The target was the low molecular weight protein arginine phosphatase of a Syntrophomonadaceae bacterium: MKKLLFVCSGNTCRSPMAKVIFQQLLSDKNNINITADSAGLFTSPGLPASDSAIRVMFDMGLDLSSHSSQVINESLMTEADLVLTMTREQRLYLAGQFPKKEYKIFTLGQFIGQTDRDIEDPYGRSLEMYRKSSQEIKEILIKVMNKLLDDKTAD

The starting design was an 88-residue minibinder: DRRELRRLFDEAQALFIEMERAHRRGRFDEFRQLLARAEALQARVDRFDDDADVRKLKFALGFIFRRLRALIRAHEREERERERRRRR

The two are predicted to dock like this:
Amino acid sequence: MKKLLFVCSGNTCRSPMAKVIFQQLLSDKNNINITADSAGLFTSPGLPASDSAIRVMFDMGLDLSSHSSQVINESLMTEADLVLTMTREQRLYLAGQFPKKEYKIFTLGQFIGQTDRDIEDPYGRSLEMYRKSSQEIKEILIKVMNKLLDDKTAD
Amino acid sequence: DRRELRRLFDEAQALFIEMERAHRRGRFDEFRQLLARAEALQARVDRFDDDADVRKLKFALGFIFRRLRALIRAHEREERERERRRRR
């Protein structure tokens, strides 16, 4: 079983959305071999997702209302097979904190070969900005999914 | 020193949580008092020289302060709209 960990700074906006979007993509493929979780670099445990993130996910048919933030730690980093951050700065920070685990830490964009592609923080901005962020995340995650599942058909 | 920056990071994180809570509940007087603390905290952080050993903690502080500024702008907008309604 492969475990993906999505990381942003607060674990209330971007990484919670990435988690539930990816869980839906896995479910659509009937995949039982991959799981997803999320965490934050600079947060407290037990915070809900932002109201705008919850609303945008609801509009996409996804339930983020039960999200509870968690702080990145050694256990999460050890258990994860792949760690995907929303920005290059977050990746650099995380790699510095866990240097022996750098080999499994990428940004979303880096993992799909688009190294300059960061997901901007929508916090404090309009609902439309959250929607745009979620659409960008979904676009990349479809490619992440295809990369992770591509073994027999890609040759 | 790095220990002091870590204490400042913990203070900034706690302060952000308190300010966000006050904002959601429309507690404008409480938010204003917390804002003064945020300004004092920023001044303490600004006294640290940039160097490679503390850059990671300054990145974390930078994130928190960017969100604090966004929250302050949102709060001020709501305060102005509340005042407009009361004048009618």

The site consisted mostly of target loops, which presented the aromatic rings of F42 and Y123, the small S9 and G10, and the acidic D121. A helical stretch added E89 and Y93. The binder met this surface with its first and third helices. All structures and binding effects described here, however plausible, were computed rather than measured.

## Round 1: F63→S

For binding to the target, F63→S was predicted to be detrimental. On helix 3, F63 had rested against target S9, G10 and F42, and the serine variant could not be placed reliably. A small hydroxyl side chain probably could not cover the surface that the ring had. The starting sequence remained the working design.

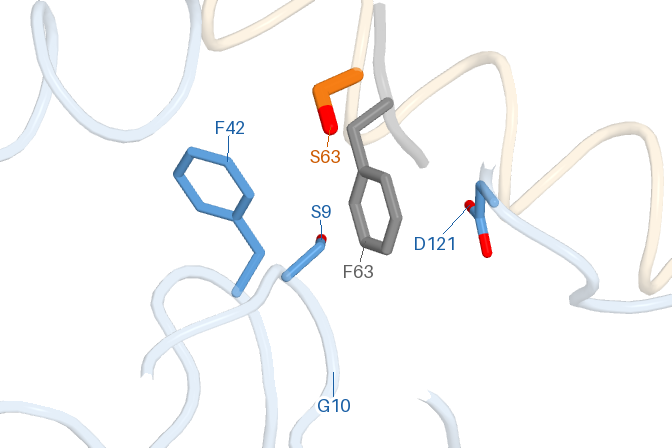
F63→S beside target S9, G10, F42 and D121, with the old side chain gray, the new one orange and target residues blue. Only one of the repeated predictions is pictured each time, with dashes for its possible hydrogen bonds; the description keeps to bonds found in a majority of the models.

## Round 2: F63→N/R67→I

With F63→N/R67→I, the binder's modelled hold loosened greatly. The pair removed the same ring along with R67, one turn away, which had formed a salt bridge with target D121 and lain against Y123. No dependable pose emerged. Round 1 made the missing ring a likely cause, although the two effects were not separated.

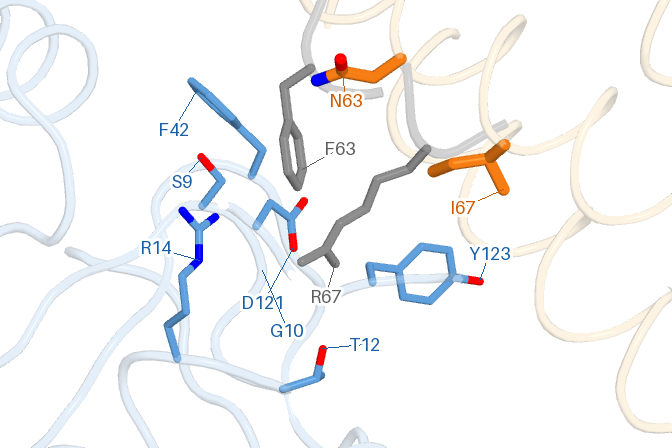
F63→N/R67→I, overlaid on the earlier pose, near target G10, R14, F42, D121 and Y123.

## Round 3: R67→P/L71→Y

When R67→P/L71→Y was introduced, predicted binding weakened. R67's salt bridge was given up, and a bulky ring replaced L71, which had only grazed target Y123. The variant's placement was uncertain, but proline lacks a backbone amide hydrogen and may have distorted helix 3. Neither mutation was kept.

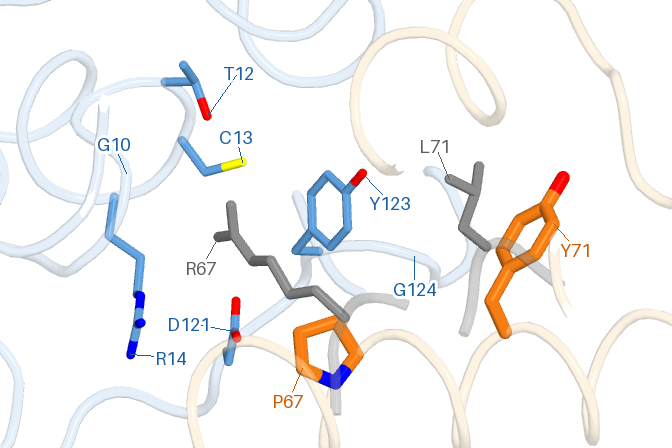
R67→P/L71→Y with target R14, D121, Y123 and G124.

## Round 4: R47→K/R67→L

With R47→K/R67→L, the binder ranked far above the working design in predicted binding. Position 47, on helix 2, had no lasting target contact in either form. R67 had paired with target D121 but also sat near the positively charged target R14. Leucine kept the packing on target Y123 without that repulsion, a plausible though unisolated source of the gain.

The pose also shifted. Binder F16 left target Y123 for F42, T43 and L47, while binder Q13 and F59 stopped packing against target T43 and F42, respectively. Both mutations entered the working design.

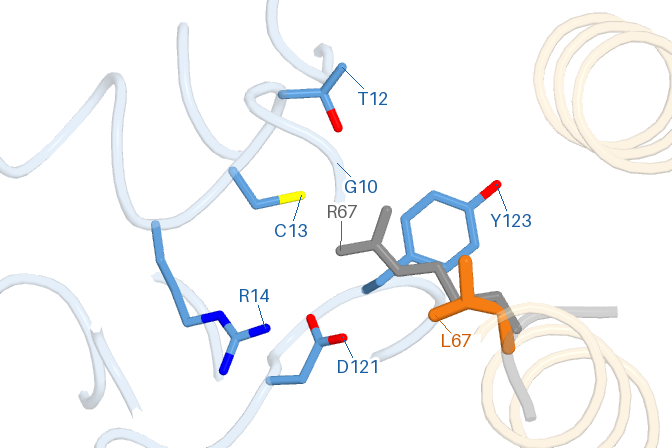
R67→L among target T12, R14, D121 and Y123.

## Round 5: E20→R/A60→G

Adding E20→R/A60→G made computed binding much weaker. On helix 1, E20 had leaned on target Y123 and hydrogen-bonded to it, while A60 on helix 3 had touched target F42. Arginine reversed a charge, and glycine removed a methyl group and favors helices less. With no trustworthy pose, either could have been responsible.

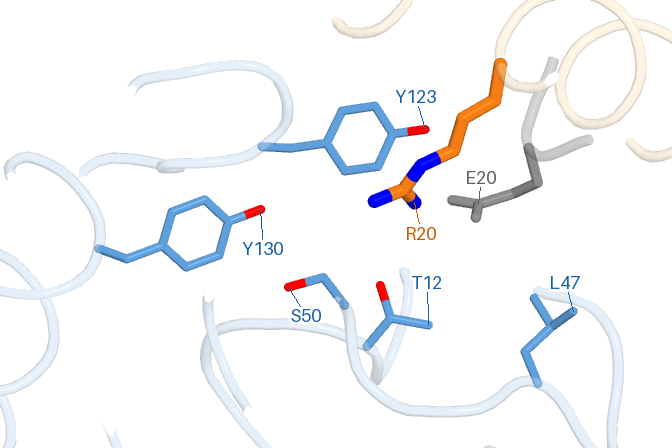
E20→R, overlaid on the earlier pose, near target L47, S50, Y123 and Y130.

## Round 6: E20→F/K56→A

E20→F/K56→A was predicted to impair binding severely. Phenylalanine could not supply E20's hydrogen bond to target Y123, and alanine removed most of the long chain that K56, on helix 3, had laid against target Y93. These explanations remained inferences, since the model found no convincing arrangement.

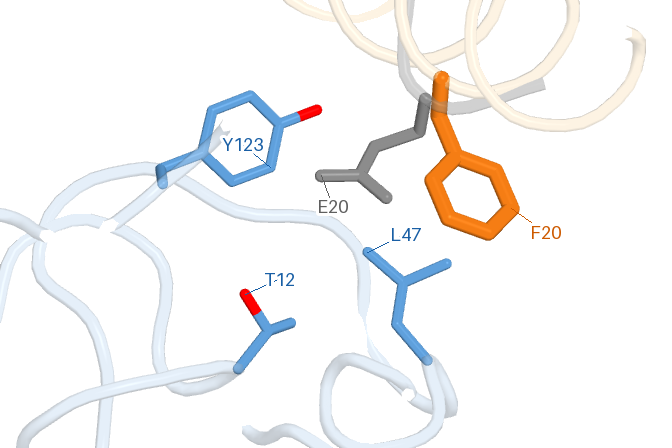
E20→F, overlaid on the earlier pose, with target T12, L47 and Y123.

## Round 7: E20→Q/K56→I

For modelled binding, E20→Q/K56→I was strongly detrimental, and again the pose was unresolved. Glutamine retained glutamate's length without its charge, so shape alone may have been insufficient beside target Y123. Alternatively, branched isoleucine may have fitted target Y93 less well than flexible lysine. The round 4 design stood.

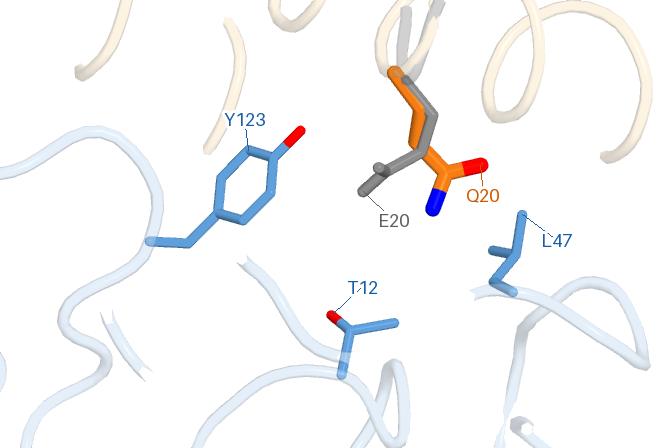
E20→Q, overlaid on the earlier pose, with target T12, L47 and Y123.

## Round 8: Q13→E/M19→L

With Q13→E/M19→L, both on helix 1, the predicted hold loosened. Q13 had touched target F42 and hydrogen-bonded to the T43 backbone. In a different pose, E13 still met F42 but bonded to target S9 instead. M19 had packed against target Y123, whereas L19 merely brushed target E89. The new contacts apparently did not repay those lost, and the pair was dropped.

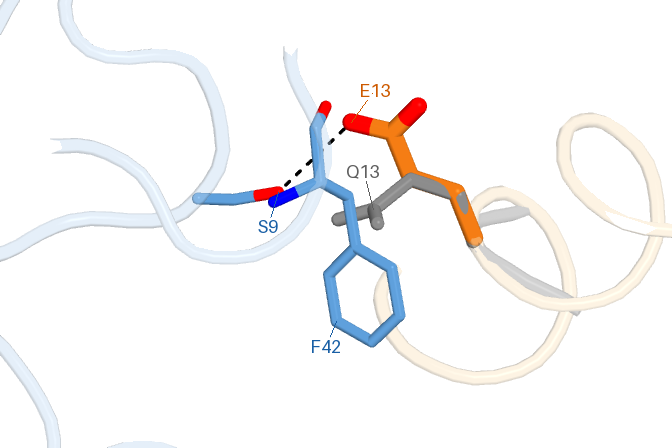
Q13→E with target S9 and F42, the old binder overlaid on the new pose.

## Round 9: L71→V

When L71→V was introduced, computed binding improved. Both side chains packed against target Y123 from helix 3, so the contacts did not explain the difference. The shorter valine may simply have fitted more comfortably beside the ring. It was carried forward.

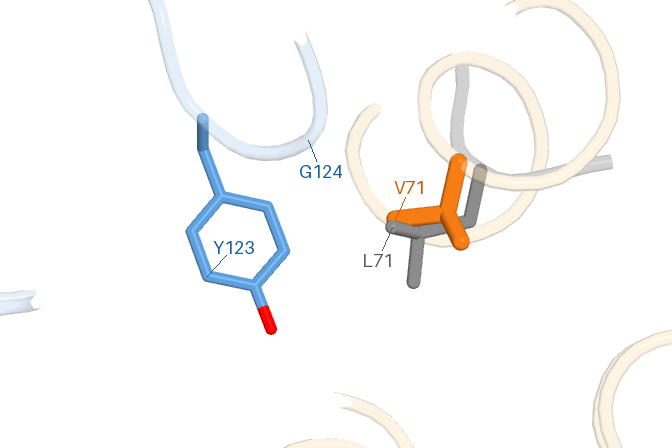
L71→V beside target Y123 and G124.

## Round 10: Q13→L/L67→Q

With Q13→L/L67→Q, the binder was predicted to rank above the working design. L13 gave up the hydrogen bond to target T43 but stayed on F42 and added packing against S44. Q67 remained against target Y123 and gained a hydrogen bond to D121. A neutral amide could plausibly engage that carboxylate without repelling target R14. The mutations' shares of the gain were unknown, and both were adopted.

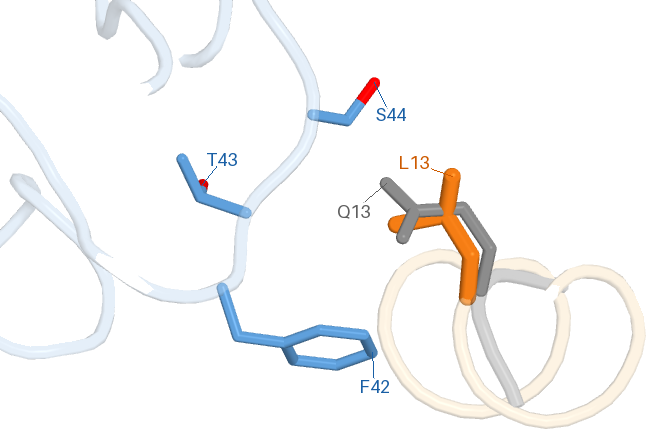
Q13→L with target F42, T43 and S44.

## Round 11: E20→N/Q67→I

Adding E20→N/Q67→I was expected to make binding weaker. N20 hydrogen-bonded to target Y123 in place of E20's packing, and I67 kept its contact with that ring but lost the bond to target D121. Binder M19 and V71 also came off Y123, and binder R24 lost a hydrogen bond to the backbone of target A49. The thinner cover around the tyrosine probably contributed, and the pair was discarded.

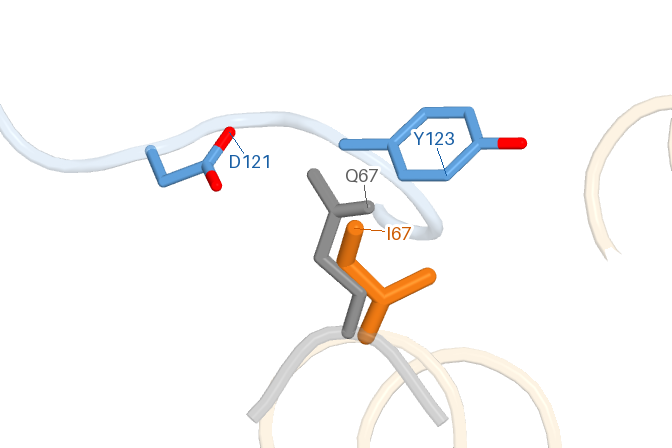
Q67→I with target D121 and Y123.

## Round 12: E83→R

E83→R made essentially no difference to predicted binding. Near the end of helix 3, neither side chain engaged the target consistently, which probably explained why a charge reversal was tolerated. The bond from binder R24 to target A49 disappeared without evident cost. The working design kept E83.

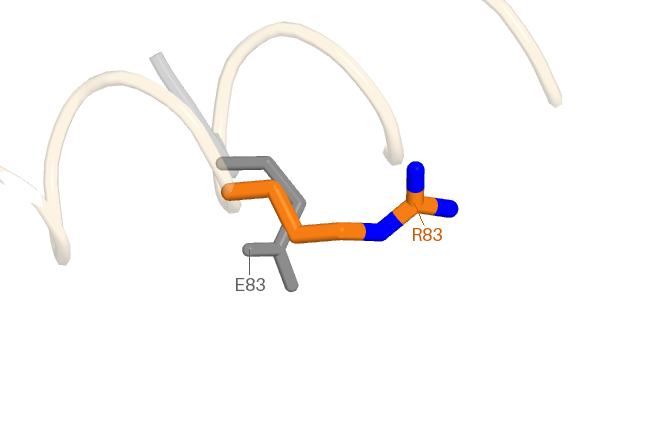
E83→R, with no target residue near enough to be drawn.

## Round 13: E20→D/V71→E

For binding to the target, E20→D/V71→E was computed to be detrimental. Aspartate preserved the charge but, one methylene shorter, only skimmed target L47 and Y123. Binder M19 also lost its packing on Y123, while E71 still lay against the ring. Either the shorter reach at 20 or the new charge at 71 could have been costly, and neither was retained.

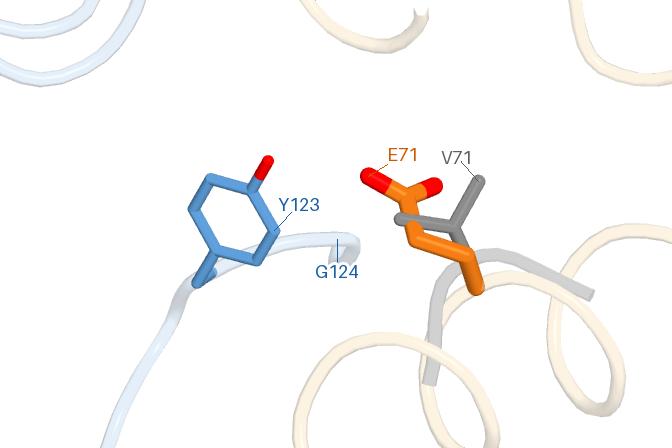
V71→E beside target Y123 and G124.

## Round 14: A52→L

With A52→L, the modelled hold was about unchanged. A52, early in helix 3, had made no persistent contact, and leucine reached just far enough to graze target G96 and Q97. So light a touch presumably buried little surface. The mutation was not adopted.

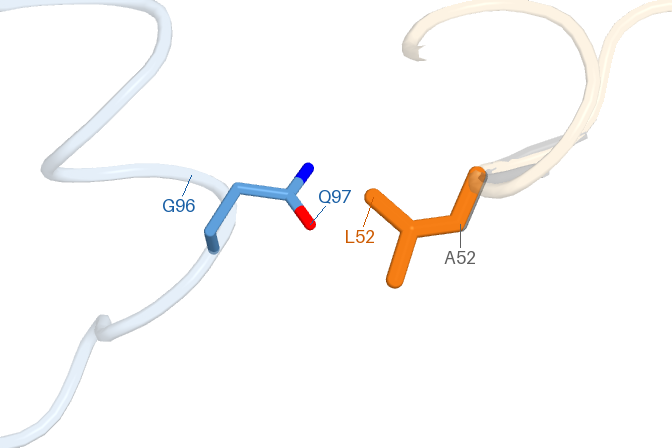
A52→L near target G96 and Q97.

## Round 15: M19→Y/Q67→W

When M19→Y/Q67→W was introduced, predicted binding weakened sharply. M19 and Q67 had both lain against target Y123, with Q67 also bonded to target D121. Two large rings may have overcrowded this region, though no reliable pose was available to show it. The working design was left as it was.

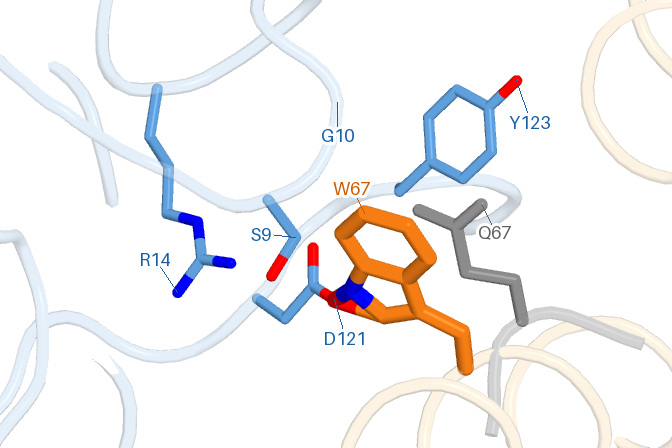
Q67→W with target S9, G10, R14, D121 and Y123.

## The final design and its interface

The best design carried Q13→L/R47→K/R67→Q/L71→V and ranked far above the start, with a confidently predicted interface: DRRELRRLFDEALALFIEMERAHRRGRFDEFRQLLARAEALQARVDKFDDDADVRKLKFALGFIFRQLRAVIRAHEREERERERRRRR

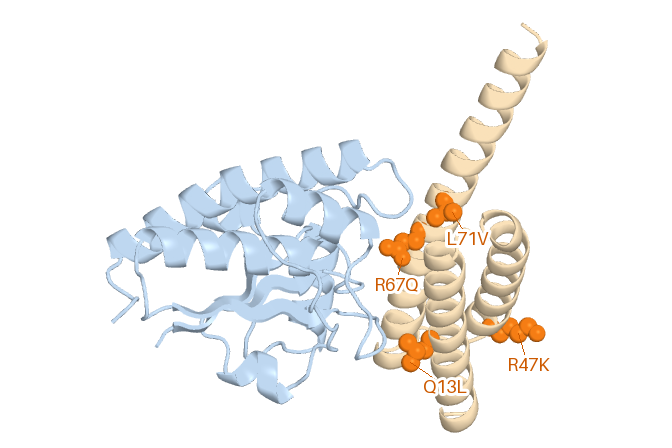
The final complex, with the target pale blue, the binder pale orange and side chains that differ from the start as orange spheres.

The predictions favored a binder that enclosed two target rings. Target F42 was covered by the nonpolar binder residues F9, L13, F16, A60, F63 and I64. The case for a large side chain was clearest at 63, where serine alone weakened computed binding. Target Y123 was surrounded by a more polar set: binder M19, E20, H23, Q67 and V71. Here the models preferred compact valine at 71 and an uncharged, medium-sized residue at 67, with glutamine also bonding to target D121. Glutamate appeared best at 20, although every replacement came with a second mutation.

Around these centers, binder K56 and F59 lay against target Y93, and binder R24 and R66 formed salt bridges with target D51 and E89, respectively. With the caution due to paired mutations, the predictions argued against positive charge near target R14, proline or glycine in the contacting stretch of helix 3, and bulky rings crowded around target Y123. Peripheral mutations at binder positions 52 and 83 offered no predicted gain.